# Side-chain swaps in a minibinder against a peroxiredoxin family protein

The target is a peroxiredoxin family protein, or possibly one domain of it.

Target sequence: MEERKKKVLLICPDNTLDTVYPALILSLQAARAGAESMVFFTFDGIKVVLKNGIKKVKYYPKGFLGAIPGIPTLFTKLMIKLAEERAGIPSPDLLMEMCQIEGVKFYACLMTIQMMKLKKEDFIEGVEIIDAEGYMKLALEADINMFI

Its binding site spans helices and loops, mixing nonpolar side chains with charged, mostly acidic ones. A 67-residue minibinder faces it chiefly through its second and third helices.

Starting binder: SYIMELRNVYIRAKRRKNGSRKEKAADAREVIRIVKRAKREGAPPDEIKEIKAAAAKVLRQIYKHAQ

Co-folded model of the target and the binder:
């Protein structure tokens, strides 16, 4: 009897820091736990895996502060600094590189690509484009399937 | 060689035990730079696979005692 490797599929639907951190942190930990780890980027989340997209991820405070130019950038820098210093969480760009080196698979949503008129050349290396059928085949086999 | 560079980072990380978060980030960025340099310098695909496997082990060692 073969022991089947667990499969973890996370959906990252946004490019905000508070969505990107759990998507990358949990997928990395799934890979380290010996699982097949996958992240599916859709809607605004697809921007994370565009070239230089990870550098544009921000935290947006709620209310009028989030609308003031410069405030999201300031809060983002602070959150990244505090996460690293207090919780040992690598910066988002480093975290994403670590995910890919450690075997986390990145998928991008075909529908979102078509809506935004993106091209494969716009993405970082190692991103596989799948449609809804391809996504559901992965999800039906997943032991953990979470929408972040 | 790329593997020896990665081994040096691994040994440094193992000896440190309680490194600062900035030291850990610096080591991890070095690992990433080694992998990227190997690709840029045209290492064959089989060698890249080996380098990435070694890099993954080093990254796990750097963050073994994550806080």
């Amino acid at each position: 009897m073969e022991e089947r490797k667990k499969k973890v599929l996370l959906i990252c639907p946004d490019n905000t820091l508070d969505t990107v951190y759990p998507a990358l942190i949990l997928s990395l930990q799934a890979a380290r736990a010996g699982a097949e780890s996958m992240v599916f980027f859709t809607f605004d989340g697809i921007k994370v895996v565009l070239k230089n997209g990870i550098k544009k991820v921000k935290y947006y405070p709620k209310g009028f502060l989030g609308a003031i130019p410069g405030i999201p950038t300031l809060f983002t820098k602070l959150m990244i600094k505090l996460a690293e210093e207090r919780a040992g969480i690598p910066s988002p760009d480093l975290l994403m590189e670590m995910c890919q080196i450690e075997g986390v698979k990145f998928y991008a949503c075909l529908m979102t690509i078509q809506m935004m008129k993106l091209k494969k050349e716009d993405f970082i290396e190692g991103v596989e484009i799948i449609d809804a059928e391809g996504y559901m085949k992965l999800a039906l086999e997943a032991d953990i399937n979470m929408f972040i | 060689s790329y593997i020896m560079e990665l081994r040096n980072v691994y040994i440094r990380a193992k000896r440190r035990k309680n490194g600062s978060r900035k030291e850990k980030a610096a080591d991890a960025r070095e690992v990433i730079r080694i992998v990227k340099r190997a690709k840029r310098e045209g290492a064959p695909p089989d060698e890249i696979k080996e380098i990435k496997a070694a890099a993954a082990k080093v990254l796990r060692q750097i963050y073994k005692h994550a806080q």

All structures and binding outcomes here are computed, and none has been measured. Each candidate is made from and compared with the incumbent, the best design so far.

## I32N, K52M and R60I

Problem: Is binding impaired by I32N, K52M and R60I?

Solution: Yes, it is predicted to be severely impaired. In the incumbent, I32 on helix 2 rests against target L94 and E97. On helix 3, R60 forms a salt bridge with target E102, while K52 only grazes the surface. The candidate has no reliable pose. Losing both nonpolar packing and a charge pair is a plausible cause, but the swaps cannot be judged separately.

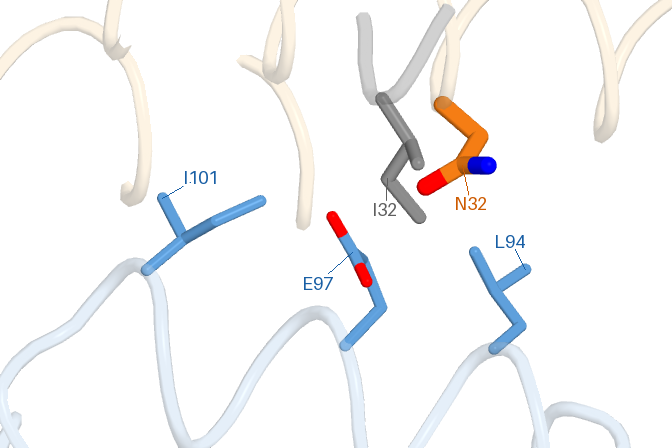
I32N beside target L94, E97 and I101, with the old side chain gray, the new one orange and target residues blue. Each close-up shows one of several predicted models, with close polar atoms joined by dashes; the text follows the consensus of the predictions, so the two can differ.

## A28M and A55K

Problem: Will the target be bound less tightly after A28M and A55K?

Solution: Yes, far less tightly, by prediction. Binder A28 on helix 2 sits against target L94, and A55 on helix 3 brushes target I101. The candidate cannot be placed with confidence. One or both alanines may occupy spaces too tight for a long side chain.

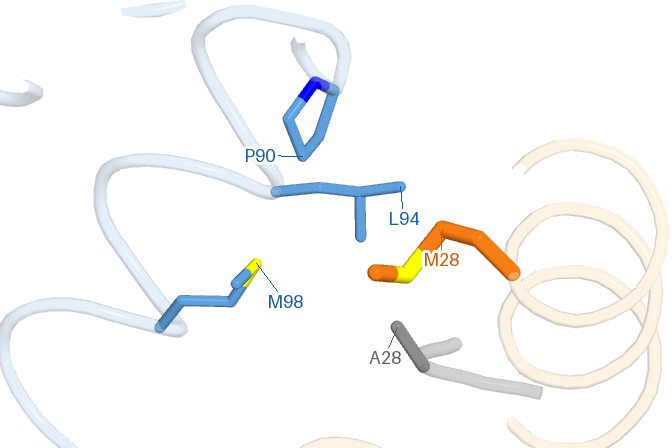
A28M beside target P90, L94 and M98.

## L59R

Problem: What is the expected binding outcome of L59R?

Solution: Diminished binding is expected. L59 on helix 3 lies against target M98 and I101. Arginine keeps only the M98 contact and brings its positive charge near target R32. The pose shifts: binder V35, K39 and K52 gain contacts, while A56 leaves target E102 and Y63 leaves target M98. A charge seems ill suited to this nonpolar patch.

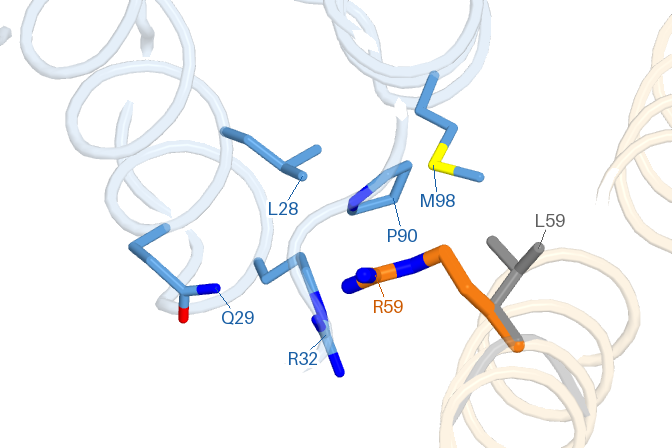
L59R, with the old binder laid onto the new pose, beside target L28, Q29, R32, P90 and M98.

## R21W

Problem: Is binding better after R21W, or not?

Solution: Better, the prediction says, and this candidate becomes the incumbent. At this helix 2 position, both arginine and tryptophan lean on target E84 and E85. Acidic neighbours might seem to call for arginine, but it makes no salt bridge here. The broad, rigid ring may cover the glutamates' carbon stems more effectively.

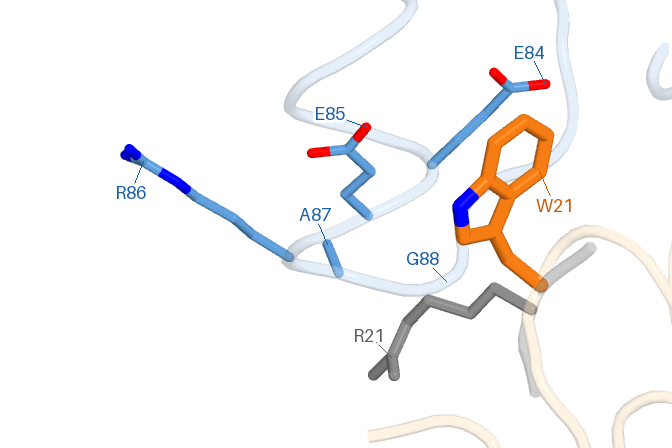
R21W beside target E84 through G88.

## A25L

Problem: Could A25L give the binder a tighter hold on the target?

Solution: No, the modelled hold stays similar, and alanine stays. A25 on helix 2 scarcely reaches target L94, whereas leucine meets target E84, G88 and P90. However, binder A28 leaves target L94, and binder R29 trades its bonds to target S91 and D93 for a salt bridge with E84. Gains and losses appear to cancel.

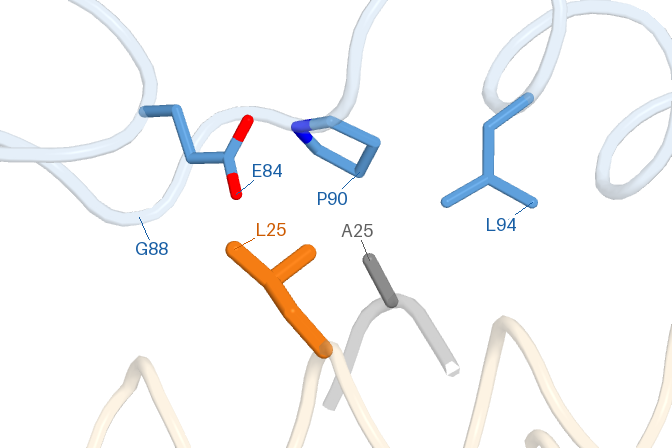
A25L beside target E84, G88, P90 and L94.

## A25G and A56I

Problem: Were the binder to carry A25G and A56I, how would it fare relative to the incumbent?

Solution: It is expected to fare worse. Isoleucine at 56 on helix 3 adds target I101 to alanine's contact with E102, though binder L59 loses touch with that glutamate. Glycine at 25 skims target L94 as alanine does. The contacts offer no clear explanation, but glycine may destabilize helix 2, or isoleucine may crowd its neighbour.

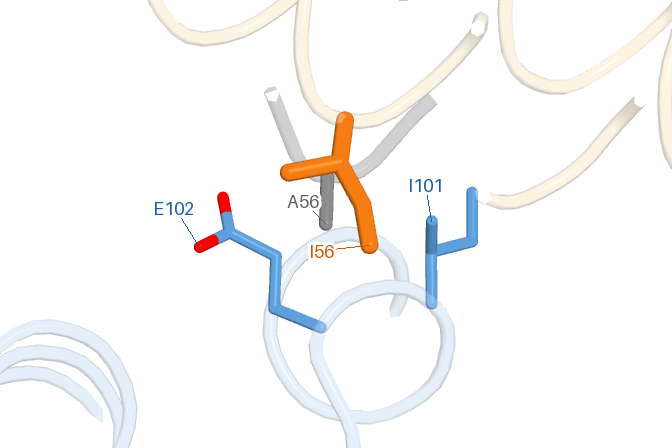
A56I beside target I101 and E102.

## I32V and L59F

Problem: Is binding impaired by I32V and L59F?

Solution: Not at all; predicted binding is enhanced, and both swaps join the incumbent. Binder position 32 still meets target E97 and I101, and position 59 still meets target M98, I101 and E102. Elsewhere, binder W21 gains a hydrogen bond to target E85, and binder K52 and A66 settle against target I101 and G88, respectively. Phenylalanine may fill the nonpolar patch more fully, though its effect cannot be separated from valine's.

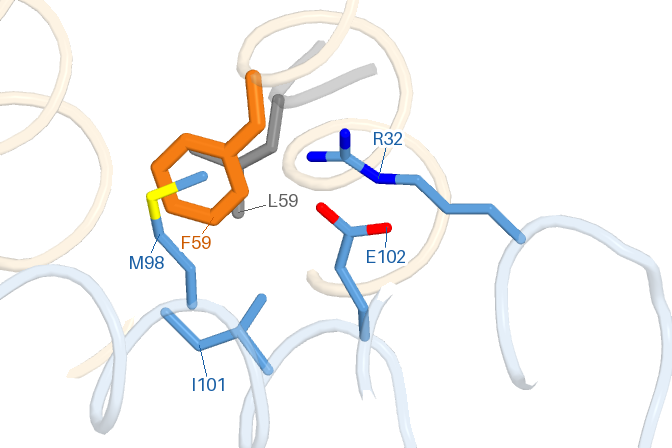
L59F beside target R32, M98, I101 and E102.

## F59Q

Problem: Will the target be bound less tightly after F59Q?

Solution: Yes, computed binding is much weaker. Glutamine still touches target M98 and I101 and forms a hydrogen bond with E102, while binder W21 loses its bond to target E85. The new bond apparently cannot repay the loss of a large nonpolar ring.

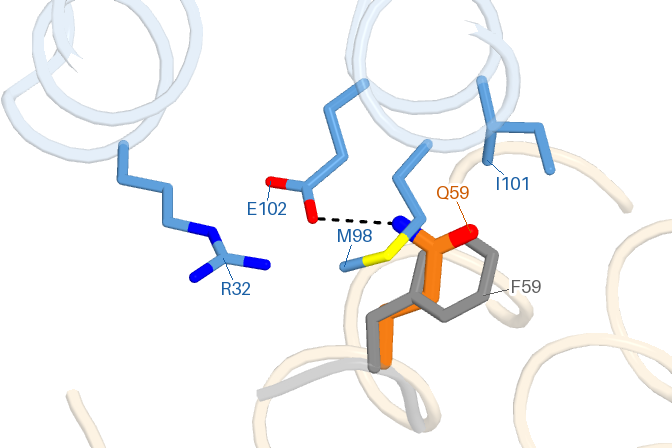
F59Q beside target R32, M98, I101 and E102.

## K64P

Problem: What is the expected binding outcome of K64P?

Solution: Binding is expected to be about unchanged, so the incumbent stands. K64, in the binder's tail loop, has no lasting target contact. Proline grazes target R32, and binder Y63 gains a backbone hydrogen bond to that residue, but binder A66 leaves target G88. The exchange looks roughly even.

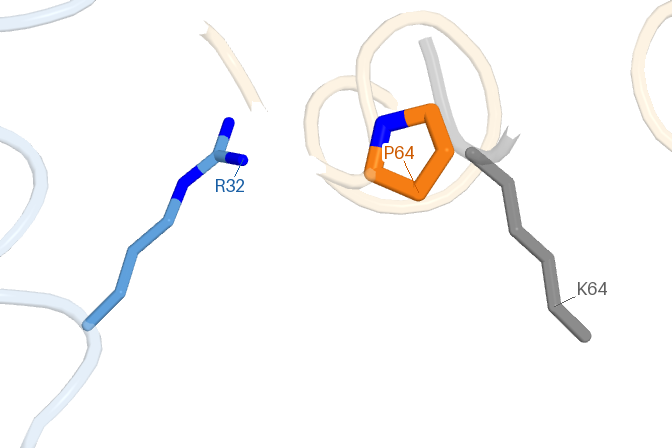
K64P beside target R32.

## F59Y and Q67D

Problem: Is binding better after F59Y and Q67D, or not?

Solution: It is not; it is predicted to be far worse. Tyrosine keeps phenylalanine's contacts with target M98 and I101 but loses E102. At the binder's tip, aspartate gives up glutamine's faint contact with target A87 and G88. Binder R29 also loses its bond to target S91, and A66 leaves target G88. The added hydroxyl may be costly to bury, or the added negative charge may suit this acidic site poorly.

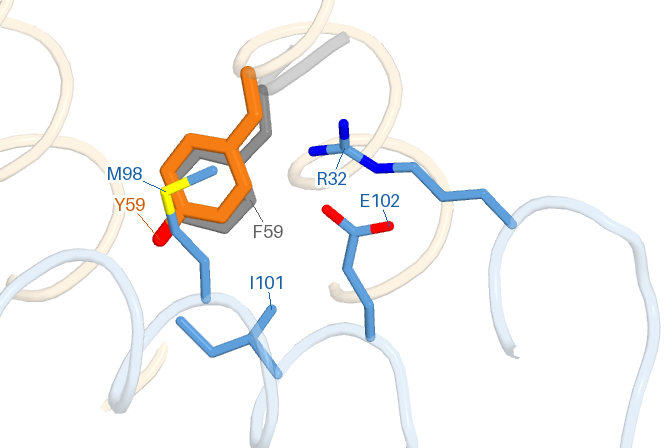
F59Y beside target R32, M98, I101 and E102.

## I3L, G19P and A66I

Problem: Could I3L, G19P and A66I give the binder a tighter hold?

Solution: No, the predicted hold is similar, and the incumbent remains. Positions 3, in helix 1, and 19, in a loop, make no steady target contact before or after. Isoleucine at 66 exchanges alanine's contact with target G88 for one with P90 and a backbone hydrogen bond to target Q29. Binder W21 loses its bond to target E85, perhaps offsetting any benefit.

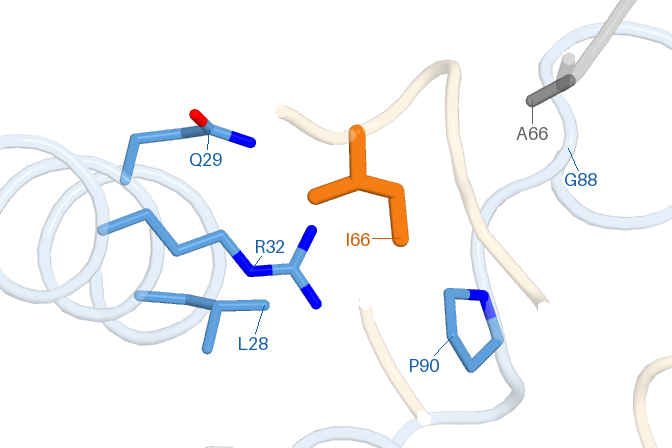
A66I, with the old binder laid onto the new pose, beside target L28, Q29, R32, G88 and P90.

## W21R and Y63L

Problem: Were the binder to carry W21R and Y63L, how would it compare with the incumbent?

Solution: Likely worse, by prediction. Arginine at 21 still lies along target E84 and E85 and bonds to their backbone. In the tail, Y63 spans target P90 and M98, whereas leucine reaches only M98. The earlier comparison at 21 suggests that removing tryptophan hurts, and reduced coverage at 63 may add to the cost.

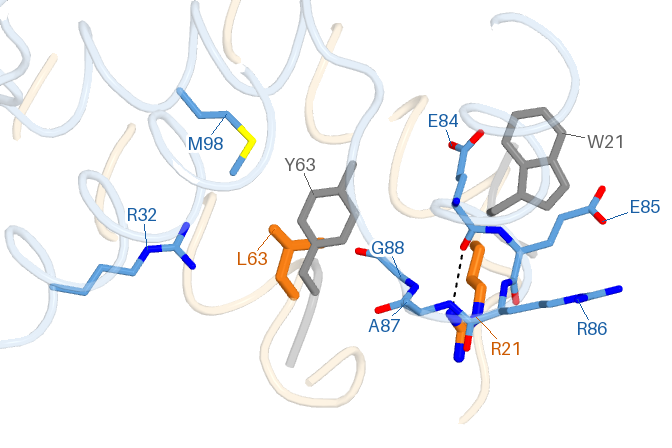
W21R and Y63L beside target R32, E84 through G88, and M98.

## A25S, R29M and V32A

Problem: Is binding impaired by A25S, R29M and V32A?

Solution: Yes, modelled binding is greatly impaired. Binder R29 on helix 2 makes a hydrogen bond to target S91 and a salt bridge with D93, and rests on L94. Methionine preserves only the L94 contact. Alanine at 32 hardly reaches valine's partners, target E97 and I101, while position 25 stays marginal. Lost polar bonds and thinner packing could both contribute.

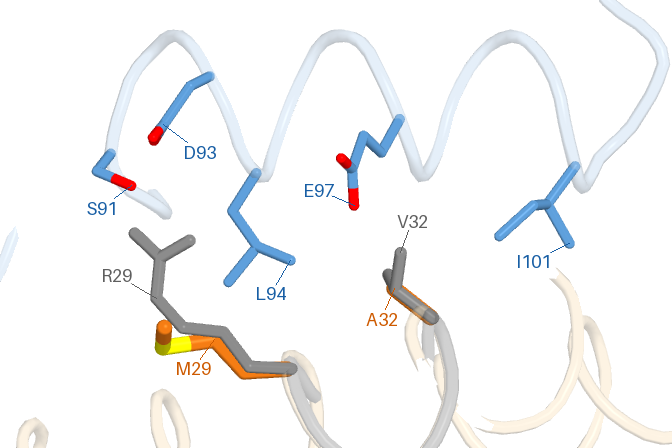
R29M and V32A beside target S91, D93, L94, E97 and I101.

## G19P, K64P and A66I

Problem: Will the target be bound less tightly after G19P, K64P and A66I?

Solution: No, it is predicted to be bound more tightly, and all three swaps enter the incumbent. Binder position 66 moves from target G88 onto target I25 and P90, with a backbone hydrogen bond to Q29. Binder P64 brushes target R32, to which Y63 gains a backbone bond, while P19 makes no steady contact. Binder W21 loses its bond to target E85, and K52 leaves target I101.

Each swap has already appeared in a candidate that only matched the incumbent, so the benefit seems to depend on the combination. Proline at 64 may stiffen the tail in a shape that seats the isoleucine.

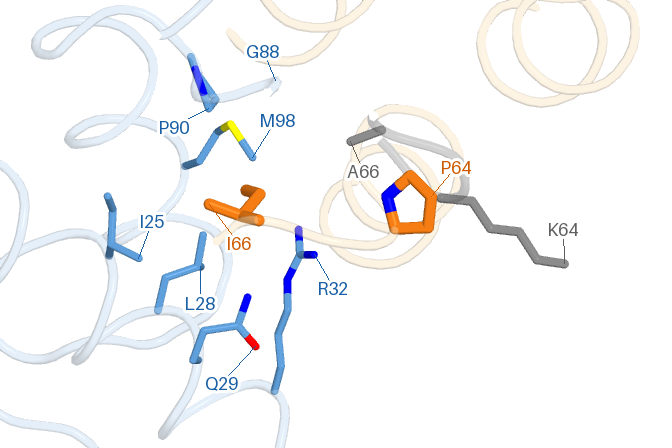
A66I and K64P, with the old binder laid onto the new pose, beside target residues including I25, Q29, R32 and P90.

## Q67I

Problem: What is the expected binding outcome of Q67I?

Solution: Little change in binding is expected, and glutamine stays. The binder's last residue goes from skimming target I89 to skimming target I25 and Q29, probably too lightly to matter. Binder K52 regains target I101, while R60 exchanges its salt bridge with target E102 for a bond to the backbone of target R32.

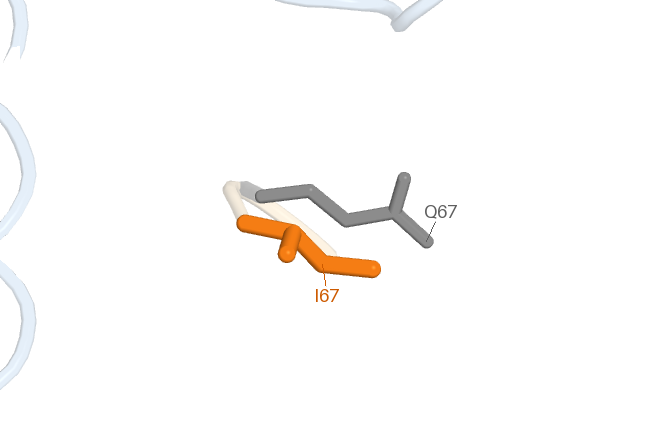
Q67I, with no target residue near enough to be drawn.

## A25R, A56E and R60K

Problem: Is binding better after A25R, A56E and R60K, or not?

Solution: No, computed binding is worse. Arginine at 25 gains a salt bridge with target E84. However, glutamate at 56 puts a negative charge against target E102, where alanine was neutral. Lysine at 60 still touches target R32 but loses arginine's bridge to E102. Poorer charge matching there plausibly outweighs the new pair.

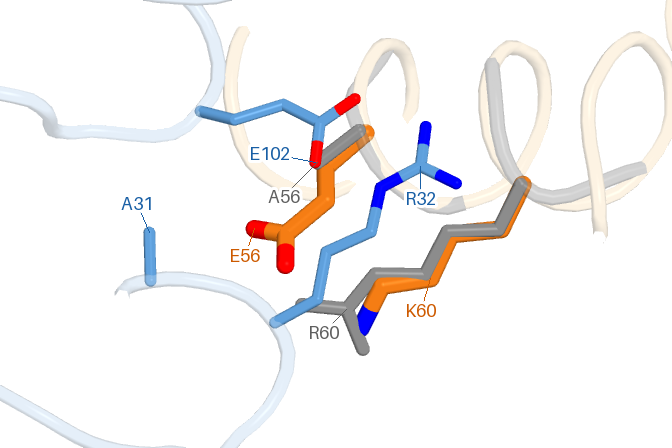
R60K and A56E beside target A31, R32 and E102.

## R29Q, V35S and I66V

Problem: Could R29Q, V35S and I66V give the binder a tighter hold?

Solution: No, a looser hold is predicted. Glutamine at 29 loses the bonds to target S91 and D93, and serine at 35 on helix 2 gives up most of valine's contact with target I101. Valine at 66 keeps isoleucine's partners and adds target L28, while binder K39 gains a salt bridge with target E125. The helix 2 losses therefore seem the likelier cause.

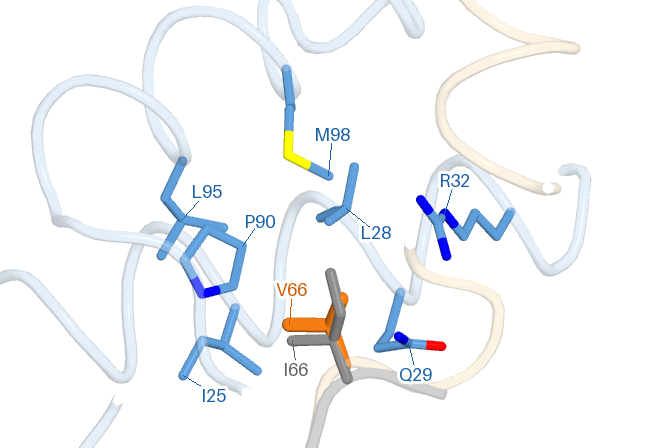
I66V beside target residues including I25, L28, Q29 and P90.

## The resulting design

The best design overall carries G19P, R21W, I32V, L59F, K64P and A66I. It is predicted to bind far better than the start, with a confidently modelled interface.

Final binder: SYIMELRNVYIRAKRRKNPSWKEKAADAREVVRIVKRAKREGAPPDEIKEIKAAAAKVFRQIYPHIQ

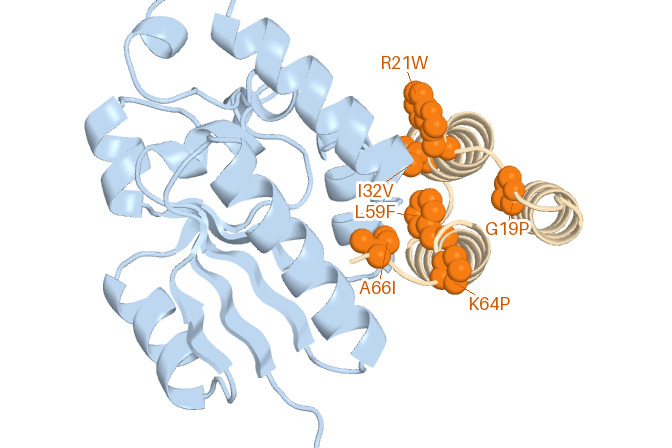
The final complex, with the target pale blue, the binder pale orange and side chains that differ from the start as orange spheres.

## What this target wants

The predictions favor aromatic packing at two binder positions: tryptophan at 21 over target E84 and E85, and phenylalanine at 59 over target M98 and I101. Single swaps support both.

Evidence from combined swaps is less direct. It favors arginines at 29 and 60 to pair with target D93 and E102, valines at 32 and 35 against target E97 and I101, and small alanines at 28 and 56. In the tail, it favors tyrosine at 63 across target P90 and M98, and proline at 64 with isoleucine at 66, a pairing tried only alongside proline at 19.

The predictions argue against polar or charged side chains at 59, bulk at 28, a negative charge beside target E102, and new contacts that come at the expense of existing charge pairs.